Reading a nanobody interface on a PqqD family protein

An aspartate on a loop is the most distinctive feature of this binding site. It sits beside a short strand rich in leucine, and across from it run helices that mix acidic residues with small and oily ones. The target is a PqqD family protein from Streptomyces, and the sequence shown may be one domain of it. The binder is a nanobody, a single antibody domain that usually grips its target with three loops, CDR1, CDR2 and CDR3. Every structure and every outcome below is computed; nothing here is measured at the bench.

Target sequence: MDAGPPLTEKSVVRRSTDIRVRKFRGSLLVARADSTLELDEVAEFVFKRLDGATTVRQIGELLSTEYDVSADEATADSVELLSELLACGMVTVAV
Starting binder sequence: QVQLVESGGGSVQAGGSLRLSCAASGQTDSLRFLGWFRQAPGKEREGVAALLSRGRIKYYADSVKGRFTVSLDNAKNTVYLQMNSLKPEDTALYYCAAPDGPGTLDSDPDGYFYWGQGTQVTVSA

Residues are numbered sequentially along each chain. The loop aspartate is the target's Asp40, the strand runs from Thr36 to Leu39, and the helices supply Val42, Ala43, Asp77, Glu80, Leu81, Ser83, Glu84, Leu85, Ala87 and Cys88. The starting binder is the first working design, and the model does not settle on a reliable way of docking it, so its contacts are unknown. Each variant is compared with the working design of the moment, and replaces it only if predicted to be better.

Could you say whether Arg54 to Lys with Arg56 to Gln is a favourable change for binding the target? Both residues sit in CDR2, with contacts still unknown. No, the prediction is unfavourable, and the working design stays. The variant has no reliable docking either. Lysine keeps the positive charge at 54 but glutamine drops it at 56, which may matter against so acidic a target.

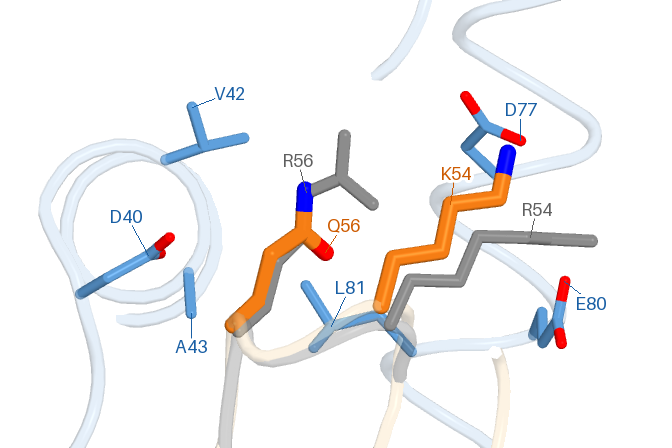
Arg54 to Lys and Arg56 to Gln, old side chains gray and new ones orange, near the target's Asp40, Asp77 and Glu80 in blue. Here and below, any dashes link polar atoms that lie close in one sampled model; some don't hold up in repeat predictions, and the text doesn't count them.

If we introduce Arg32 to Lys, should we expect the binder to improve? This CDR1 residue also has no known partner. No, the prediction shows no meaningful change, and the mutation is not kept. One positive side chain replaces another, which probably explains the quiet result.

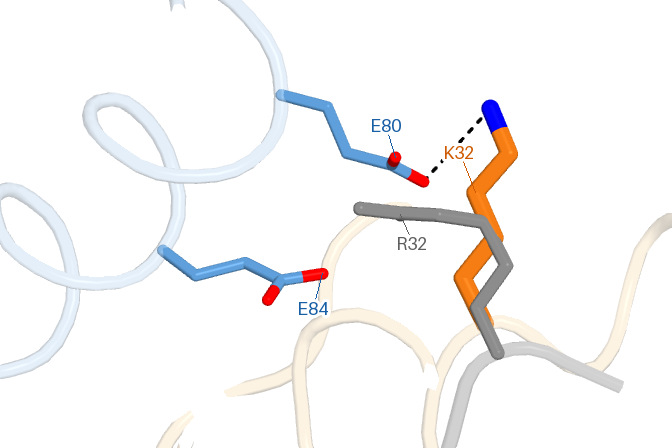
Arg32 to Lys, shown with the target's Glu80 and Glu84.

Suppose Arg56 to Val is present, alone this time. Does this become a poorer binder of the target? Yes, a poorer one is predicted, and Arg56 stays. No contacts can be read from the model, but valine is shorter and uncharged, so lost attraction to the acidic surface is a plausible cause.

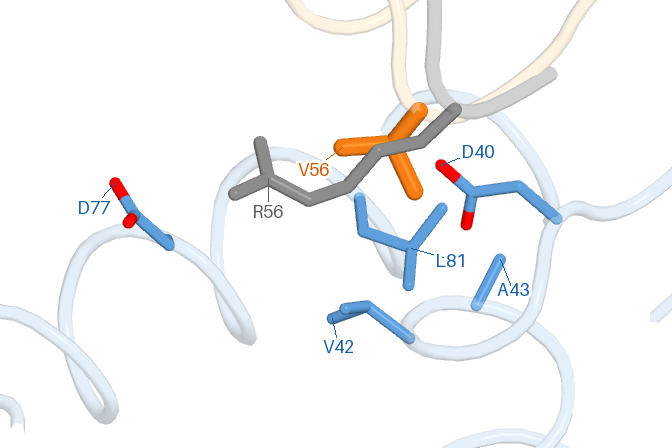
Arg56 to Val, shown with the target's Asp40, Val42, Asp77 and Leu81.

Say we engineer in Gly55 to Trp, Arg56 to Ala and Lys58 to Arg in CDR2, plus Thr104 to Ile in CDR3. Gain, loss, or no real change in binding? A loss is predicted, and none of the four is kept. The docking remains unsettled. Removing the charge at 56 may contribute, but four mutations together cannot be told apart.

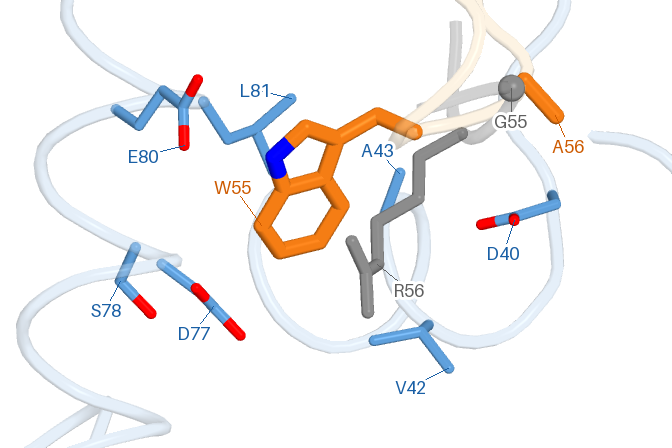
Gly55 to Trp and Arg56 to Ala, shown with the target's Asp40, Asp77, Glu80 and Leu81.

Is Arg32 to Lys, now paired with Asp106 to Leu in CDR3, a favourable change? Neither old residue has a known contact. Yes, a favourable one by prediction, and both mutations are carried forward. The model now docks the binder reliably: Lys32 forms a salt bridge, a pairing of opposite charges, with the target's Glu80, while Leu106 has no lasting contact. Since Lys32 alone changes nothing, the gain seems to need Leu106, perhaps because a negative charge leaves a binder that faces acidic residues.

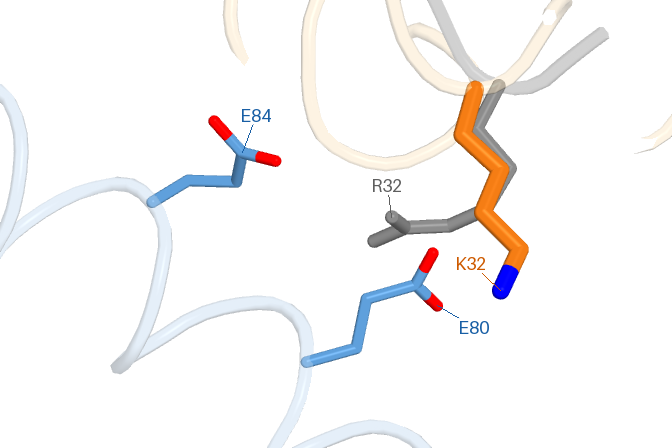
Arg32 to Lys, shown with the target's Glu80 and Glu84.

Should we expect improvement from Arg56 to Thr, Ile57 to Leu and Tyr59 to Leu in CDR2, with Gly103 to Leu in CDR3? In the working design, Arg56 hydrogen-bonds backbone to backbone with the target's Asp40 and rests against Asp40, Val42 and Leu81. Ile57 nestles among Leu37, Leu81 and Leu85, Tyr59 lies on Ser35 and Leu37, and Gly103 only grazes Glu84 and Ala87. No, a decline is predicted, and the working design stands. The reliable docking disappears. Losing arginine's length and charge beside Asp40 is one likely reason, though the group hides each mutation's share.

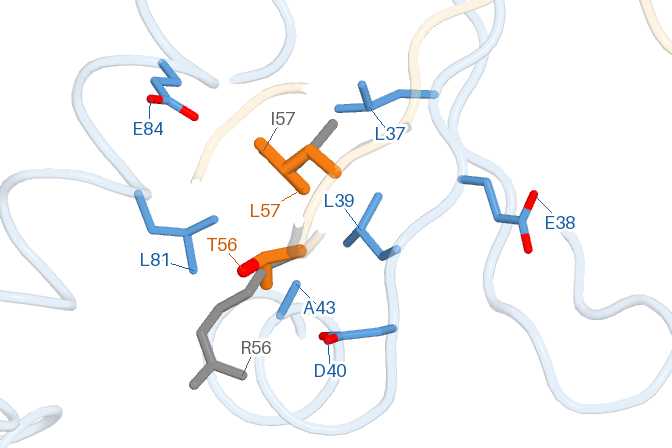
Arg56 to Thr and Ile57 to Leu, shown with the target's Leu37, Asp40, Leu81 and Glu84.

Suppose Leu52 to Phe, Ser53 to Pro, Arg54 to Lys and Tyr59 to Asp are present, all in CDR2. Is this a poorer binder? Leu52 lies on the target's Glu84, Ser53 on Leu81, and Tyr59 on Ser35 and Leu37, while Arg54 forms salt bridges with Asp77 and Glu80. No, it is predicted to be about as good as before, so the working design does not change. Phe52 adds contact with Cys88 and Pro53 shifts to Glu80 and Glu84, but Lys54 keeps only the Asp77 bridge, Asp59 only Leu37, and Arg56 leaves Leu81. These gains and losses may roughly cancel.

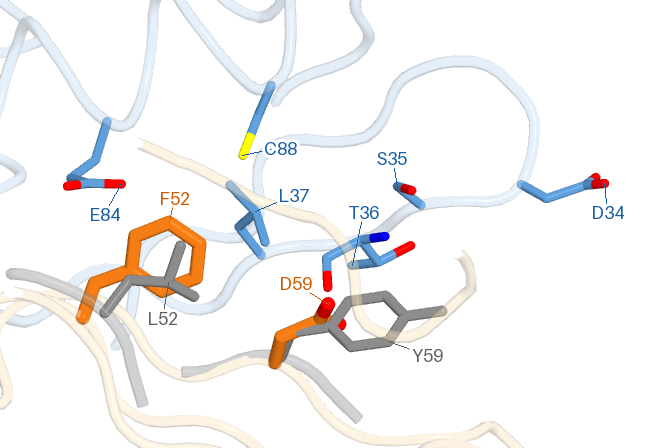
Leu52 to Phe and Tyr59 to Asp, shown with the target's Ser35, Leu37, Glu84 and Cys88.

What of Asp29 to Ser in CDR1: gain, loss, or no real change? Asp29 has no lasting contact with the target. A gain is predicted, and Ser29 is carried forward. Serine touches nothing either, although Leu106 now reaches the target's Cys88 where Leu105 did before. The contacts do not fully explain the result; removing a negative charge from the binder may ease repulsion at a distance.

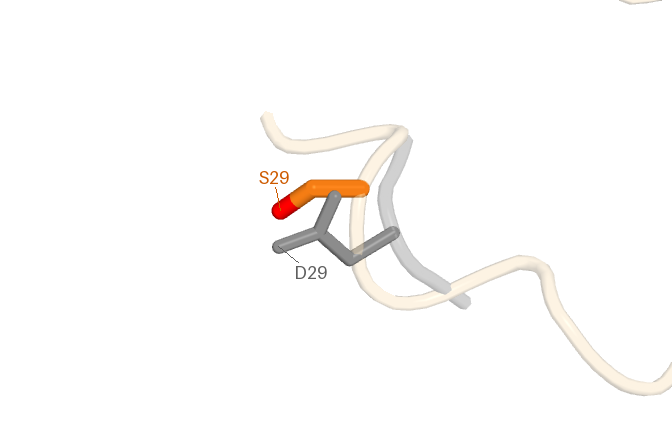
Asp29 to Ser, with no target residue close enough to be drawn.

Is it favourable to combine Phe33 to Val in CDR1 with Pro99 to Ala, Gly103 to Leu and Thr104 to Ser in CDR3? Phe33 and Pro99 have no lasting contact, while Gly103 and Thr104 just graze the target's Ala87. Yes, strongly favourable by prediction, and all four are carried forward. Leu103 now grazes Glu84, Ala87 and Cys88, Ser104 reaches Ala87 and Cys88, and Val33 skims Glu84. Pro102 settles on Glu84, while Lys32 loses its packing on Glu80. Leucine's added oily surface may help near Ala87 and Cys88, but no single mutation can claim the gain.

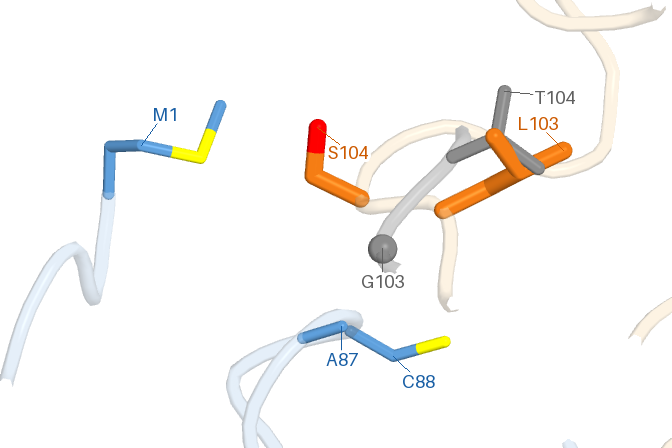
Gly103 to Leu and Thr104 to Ser, with the old binder laid onto the new pose, near the target's Met1, Ala87 and Cys88.

If we introduce Ile57 to Tyr and Ser104 to Asp, does the binder improve? Ile57 is in contact with the target's Leu37, Leu39 and Leu85, and Ser104 lightly touches Ala87 and Cys88. No, a steep decline is predicted, and both mutations are dropped. No reliable docking survives. Tyrosine is larger and more polar than isoleucine, a likely poor match for three leucines, though Asp104 may share the blame.

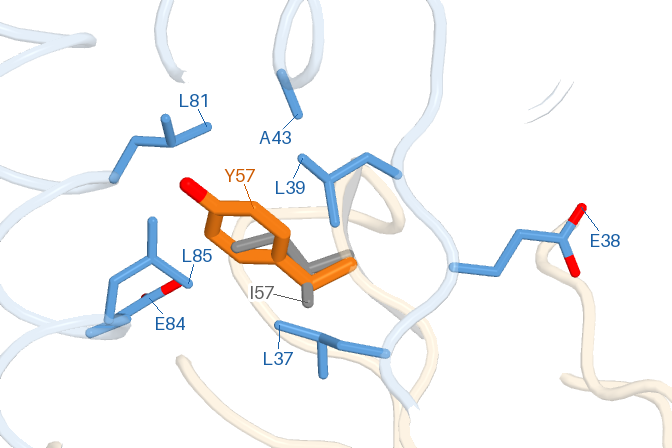
Ile57 to Tyr, shown with the target's Leu37, Leu39, Leu81 and Leu85.

Suppose Ser53 to Asn and Arg54 to Gln are present in CDR2. Does binding become poorer? Ser53 rests on the target's Leu81, and Arg54 bridges to Asp77 and Glu80. No, it is predicted to be about as good, and the working design stays. Asn53 gains a hydrogen bond to Glu84, while Gln54 loses both salt bridges, as an uncharged side chain must. Tyr59 and Pro102 also lose contacts. The new polar contact may offset part of the loss.

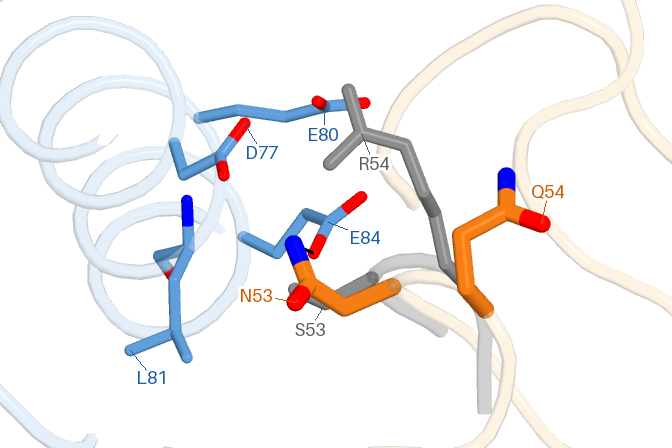
Ser53 to Asn and Arg54 to Gln, shown with the target's Asp77, Glu80, Leu81 and Glu84.

Say we engineer in Arg56 to Gln, Lys58 to Arg, Tyr59 to Val and Ser104 to Arg. Gain, loss, or no real change? Arg56 now adds a salt bridge with the target's Asp40 to its backbone hydrogen bond there, and also touches Val42 and Leu81. Lys58 hydrogen-bonds backbone to backbone with Glu38, Tyr59 lies on Leu37, and Ser104 grazes Ala87 and Cys88. A large loss is predicted, and nothing is kept. The docking is no longer reliable. Glutamine cannot form the charged pair with Asp40, a probable contributor among four.

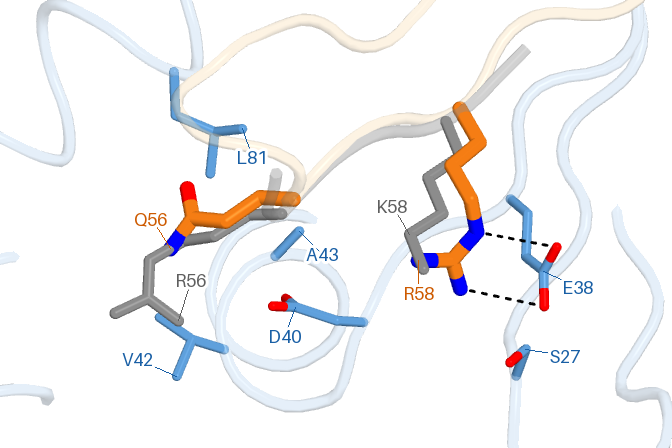
Arg56 to Gln and Lys58 to Arg, shown with the target's Glu38, Asp40, Val42 and Leu81.

Is Gly111 to Leu in CDR3 a favourable change? Gly111 has no lasting contact. Neutral, by prediction, so glycine stays. Leu111 touches nothing either, which fits the result, although Pro102 picks up contact with the target's Ser83.

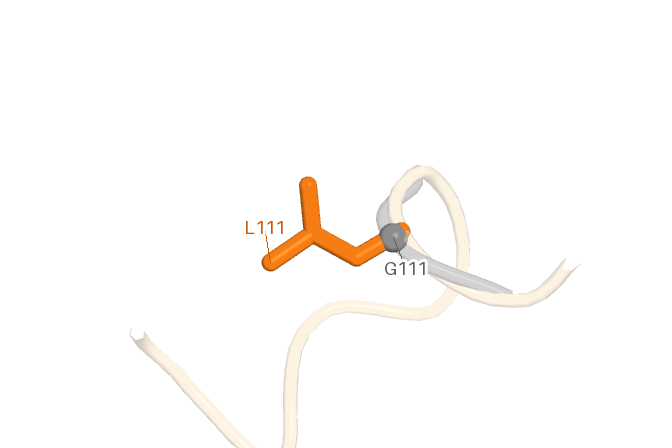
Gly111 to Leu, with no target residue close enough to be drawn.

Should we expect improvement from Ile57 to Tyr with Leu103 to Ser? Ile57 still sits against the target's Leu37, Leu39 and Leu85, and Leu103 grazes Glu84, Ala87 and Cys88. No, a steep decline is predicted, and the working design holds. Reliable docking is lost again. Tyr57 is common to two strongly unfavourable variants, which hints that its size or polarity suits the leucines badly, but each time it has a companion.

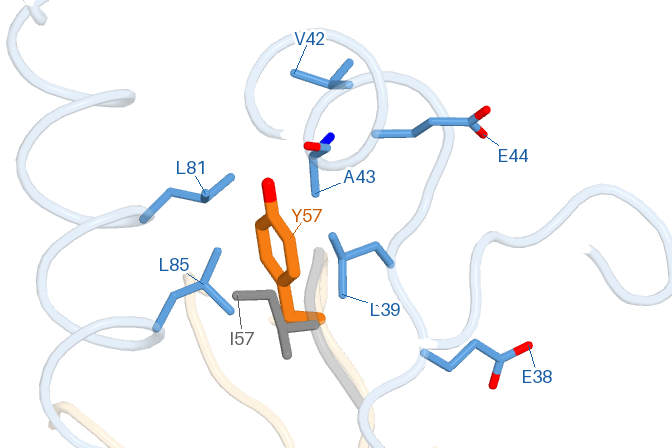
Ile57 to Tyr, with the variant laid onto the earlier design's pose, near the target's Leu39, Val42, Leu81 and Leu85.

Suppose Gly101 to Arg and Phe113 to Ala are present in CDR3. Is this a poorer binder? Neither old residue has a lasting contact. No, a better one is predicted, and both mutations are carried forward. The new residues make no lasting contact either, so the contacts leave the gain unexplained. Arg101 may add a general attraction to the acidic target, but the two mutations are not separated.

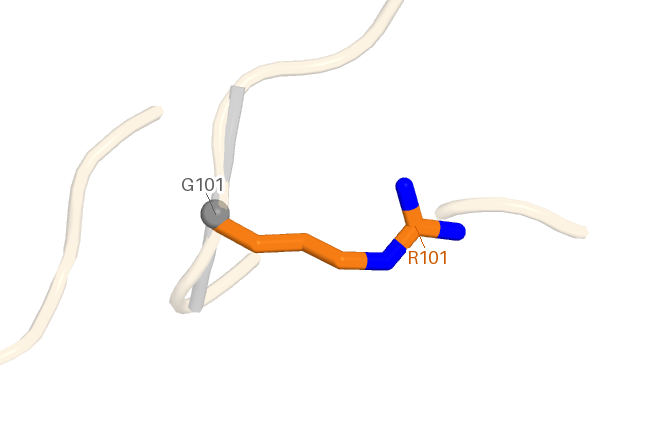
Gly101 to Arg, with no target residue close enough to be drawn.

Ser53 to Ile, Ile57 to Leu, Lys58 to Leu and Tyr59 to His together: gain, loss, or no real change? Ser53 rests on the target's Leu81, Ile57 on Leu37, Leu39 and Leu85, Lys58 holds Glu38 through its backbone, and Tyr59 skims Thr36 and Leu37. A large loss is predicted, and all four are dropped. The docking becomes unreliable. Lys58 gives up its positive charge near Glu38, a possible cause, but the group cannot be untangled.

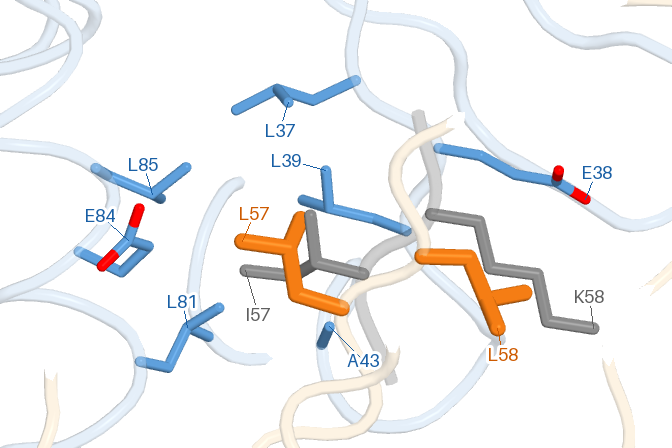
Ile57 to Leu and Lys58 to Leu, shown with the target's Leu37, Glu38, Leu39 and Leu85.

Is Ile57 to Trp, on its own, a favourable change? The isoleucine has the same three leucine neighbours, Leu37, Leu39 and Leu85. No, it is strongly unfavourable by prediction, and Ile57 stays. The reliable docking goes, this time with no companion mutation to blame. Tryptophan is probably too bulky for this spot.

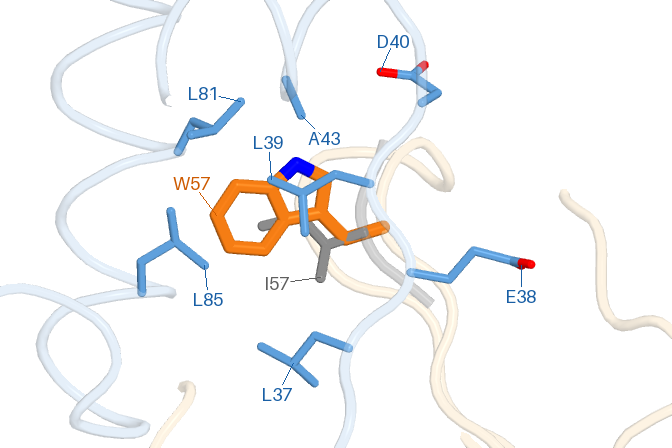
Ile57 to Trp, with the variant laid onto the earlier design's pose, near the target's Leu37, Leu39, Leu81 and Leu85.

If we introduce Lys58 to His, should we expect the binder to improve? Lys58 hydrogen-bonds to the target's Glu38, backbone to backbone. No, a decline is predicted, and lysine stays. His58 keeps that same bond, so the difference must lie elsewhere. Histidine is mostly uncharged at neutral pH, and a weaker attraction to acidic Glu38 is a reasonable guess.

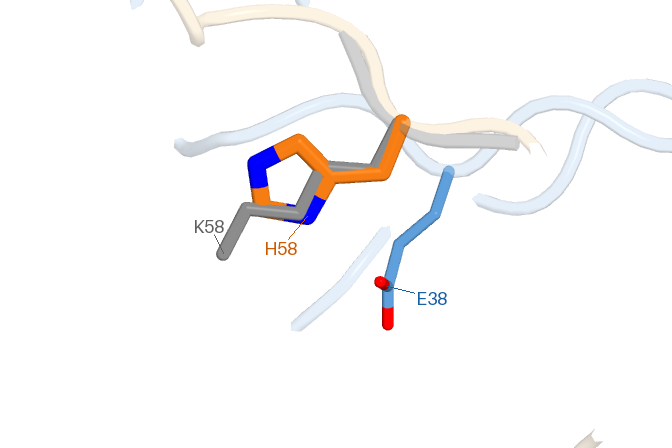
Lys58 to His, shown with the target's Glu38.

The best design overall is therefore the one that took on Arg101 and Ala113. It also carries Ser29, Lys32, Val33, Ala99, Leu103, Ser104 and Leu106, and it is predicted to be far better than the starting binder, with a reliably modelled interface.

Final binder sequence: QVQLVESGGGSVQAGGSLRLSCAASGQTSSLKVLGWFRQAPGKEREGVAALLSRGRIKYYADSVKGRFTVSLDNAKNTVYLQMNSLKPEDTALYYCAAADRPLSLLSDPDGYAYWGQGTQVTVSA

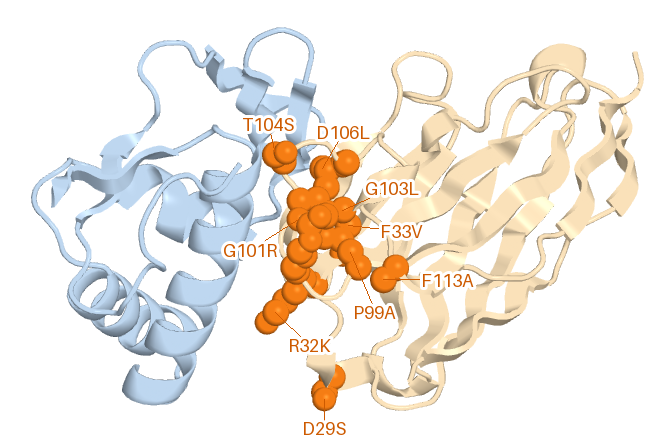
The whole final complex, target pale blue and binder pale orange, with the side chains that differ from the start as orange spheres.

What does this target want from a binder? The predictions favor a CDR2 that carries most of the interface. Position 56 wants arginine, which pairs with the target's Asp40; valine alone is predicted to weaken binding, and glutamine, alanine and threonine appear only in weaker groups. Position 57 wants isoleucine against Leu37, Leu39 and Leu85. Tryptophan alone is strongly disfavored, while tyrosine and leucine fare badly only in company, so their case is less certain. Position 58 favors lysine beside Glu38 over histidine; arginine and leucine there are tested only within groups.

Other positions look more forgiving. Arg54 bridges to Asp77 and Glu80, yet lysine or glutamine can replace it in variants that hold level. Leu52 and Ser53 touch Glu84 and Leu81, and some substitutions there are also tolerated in groups.

In CDR3, the predictions favor leucine at 106, near Cys88, and Pro102 against Glu84. Leu103 belongs to the best design, but its own share is unproven. Above all, avoid needless negative charge on the binder: replacing Asp29 alone is predicted to help, and replacing Asp106 accompanies another gain. Avoid, too, large aromatic side chains at 57, and any trade that strips the positive charge from 56.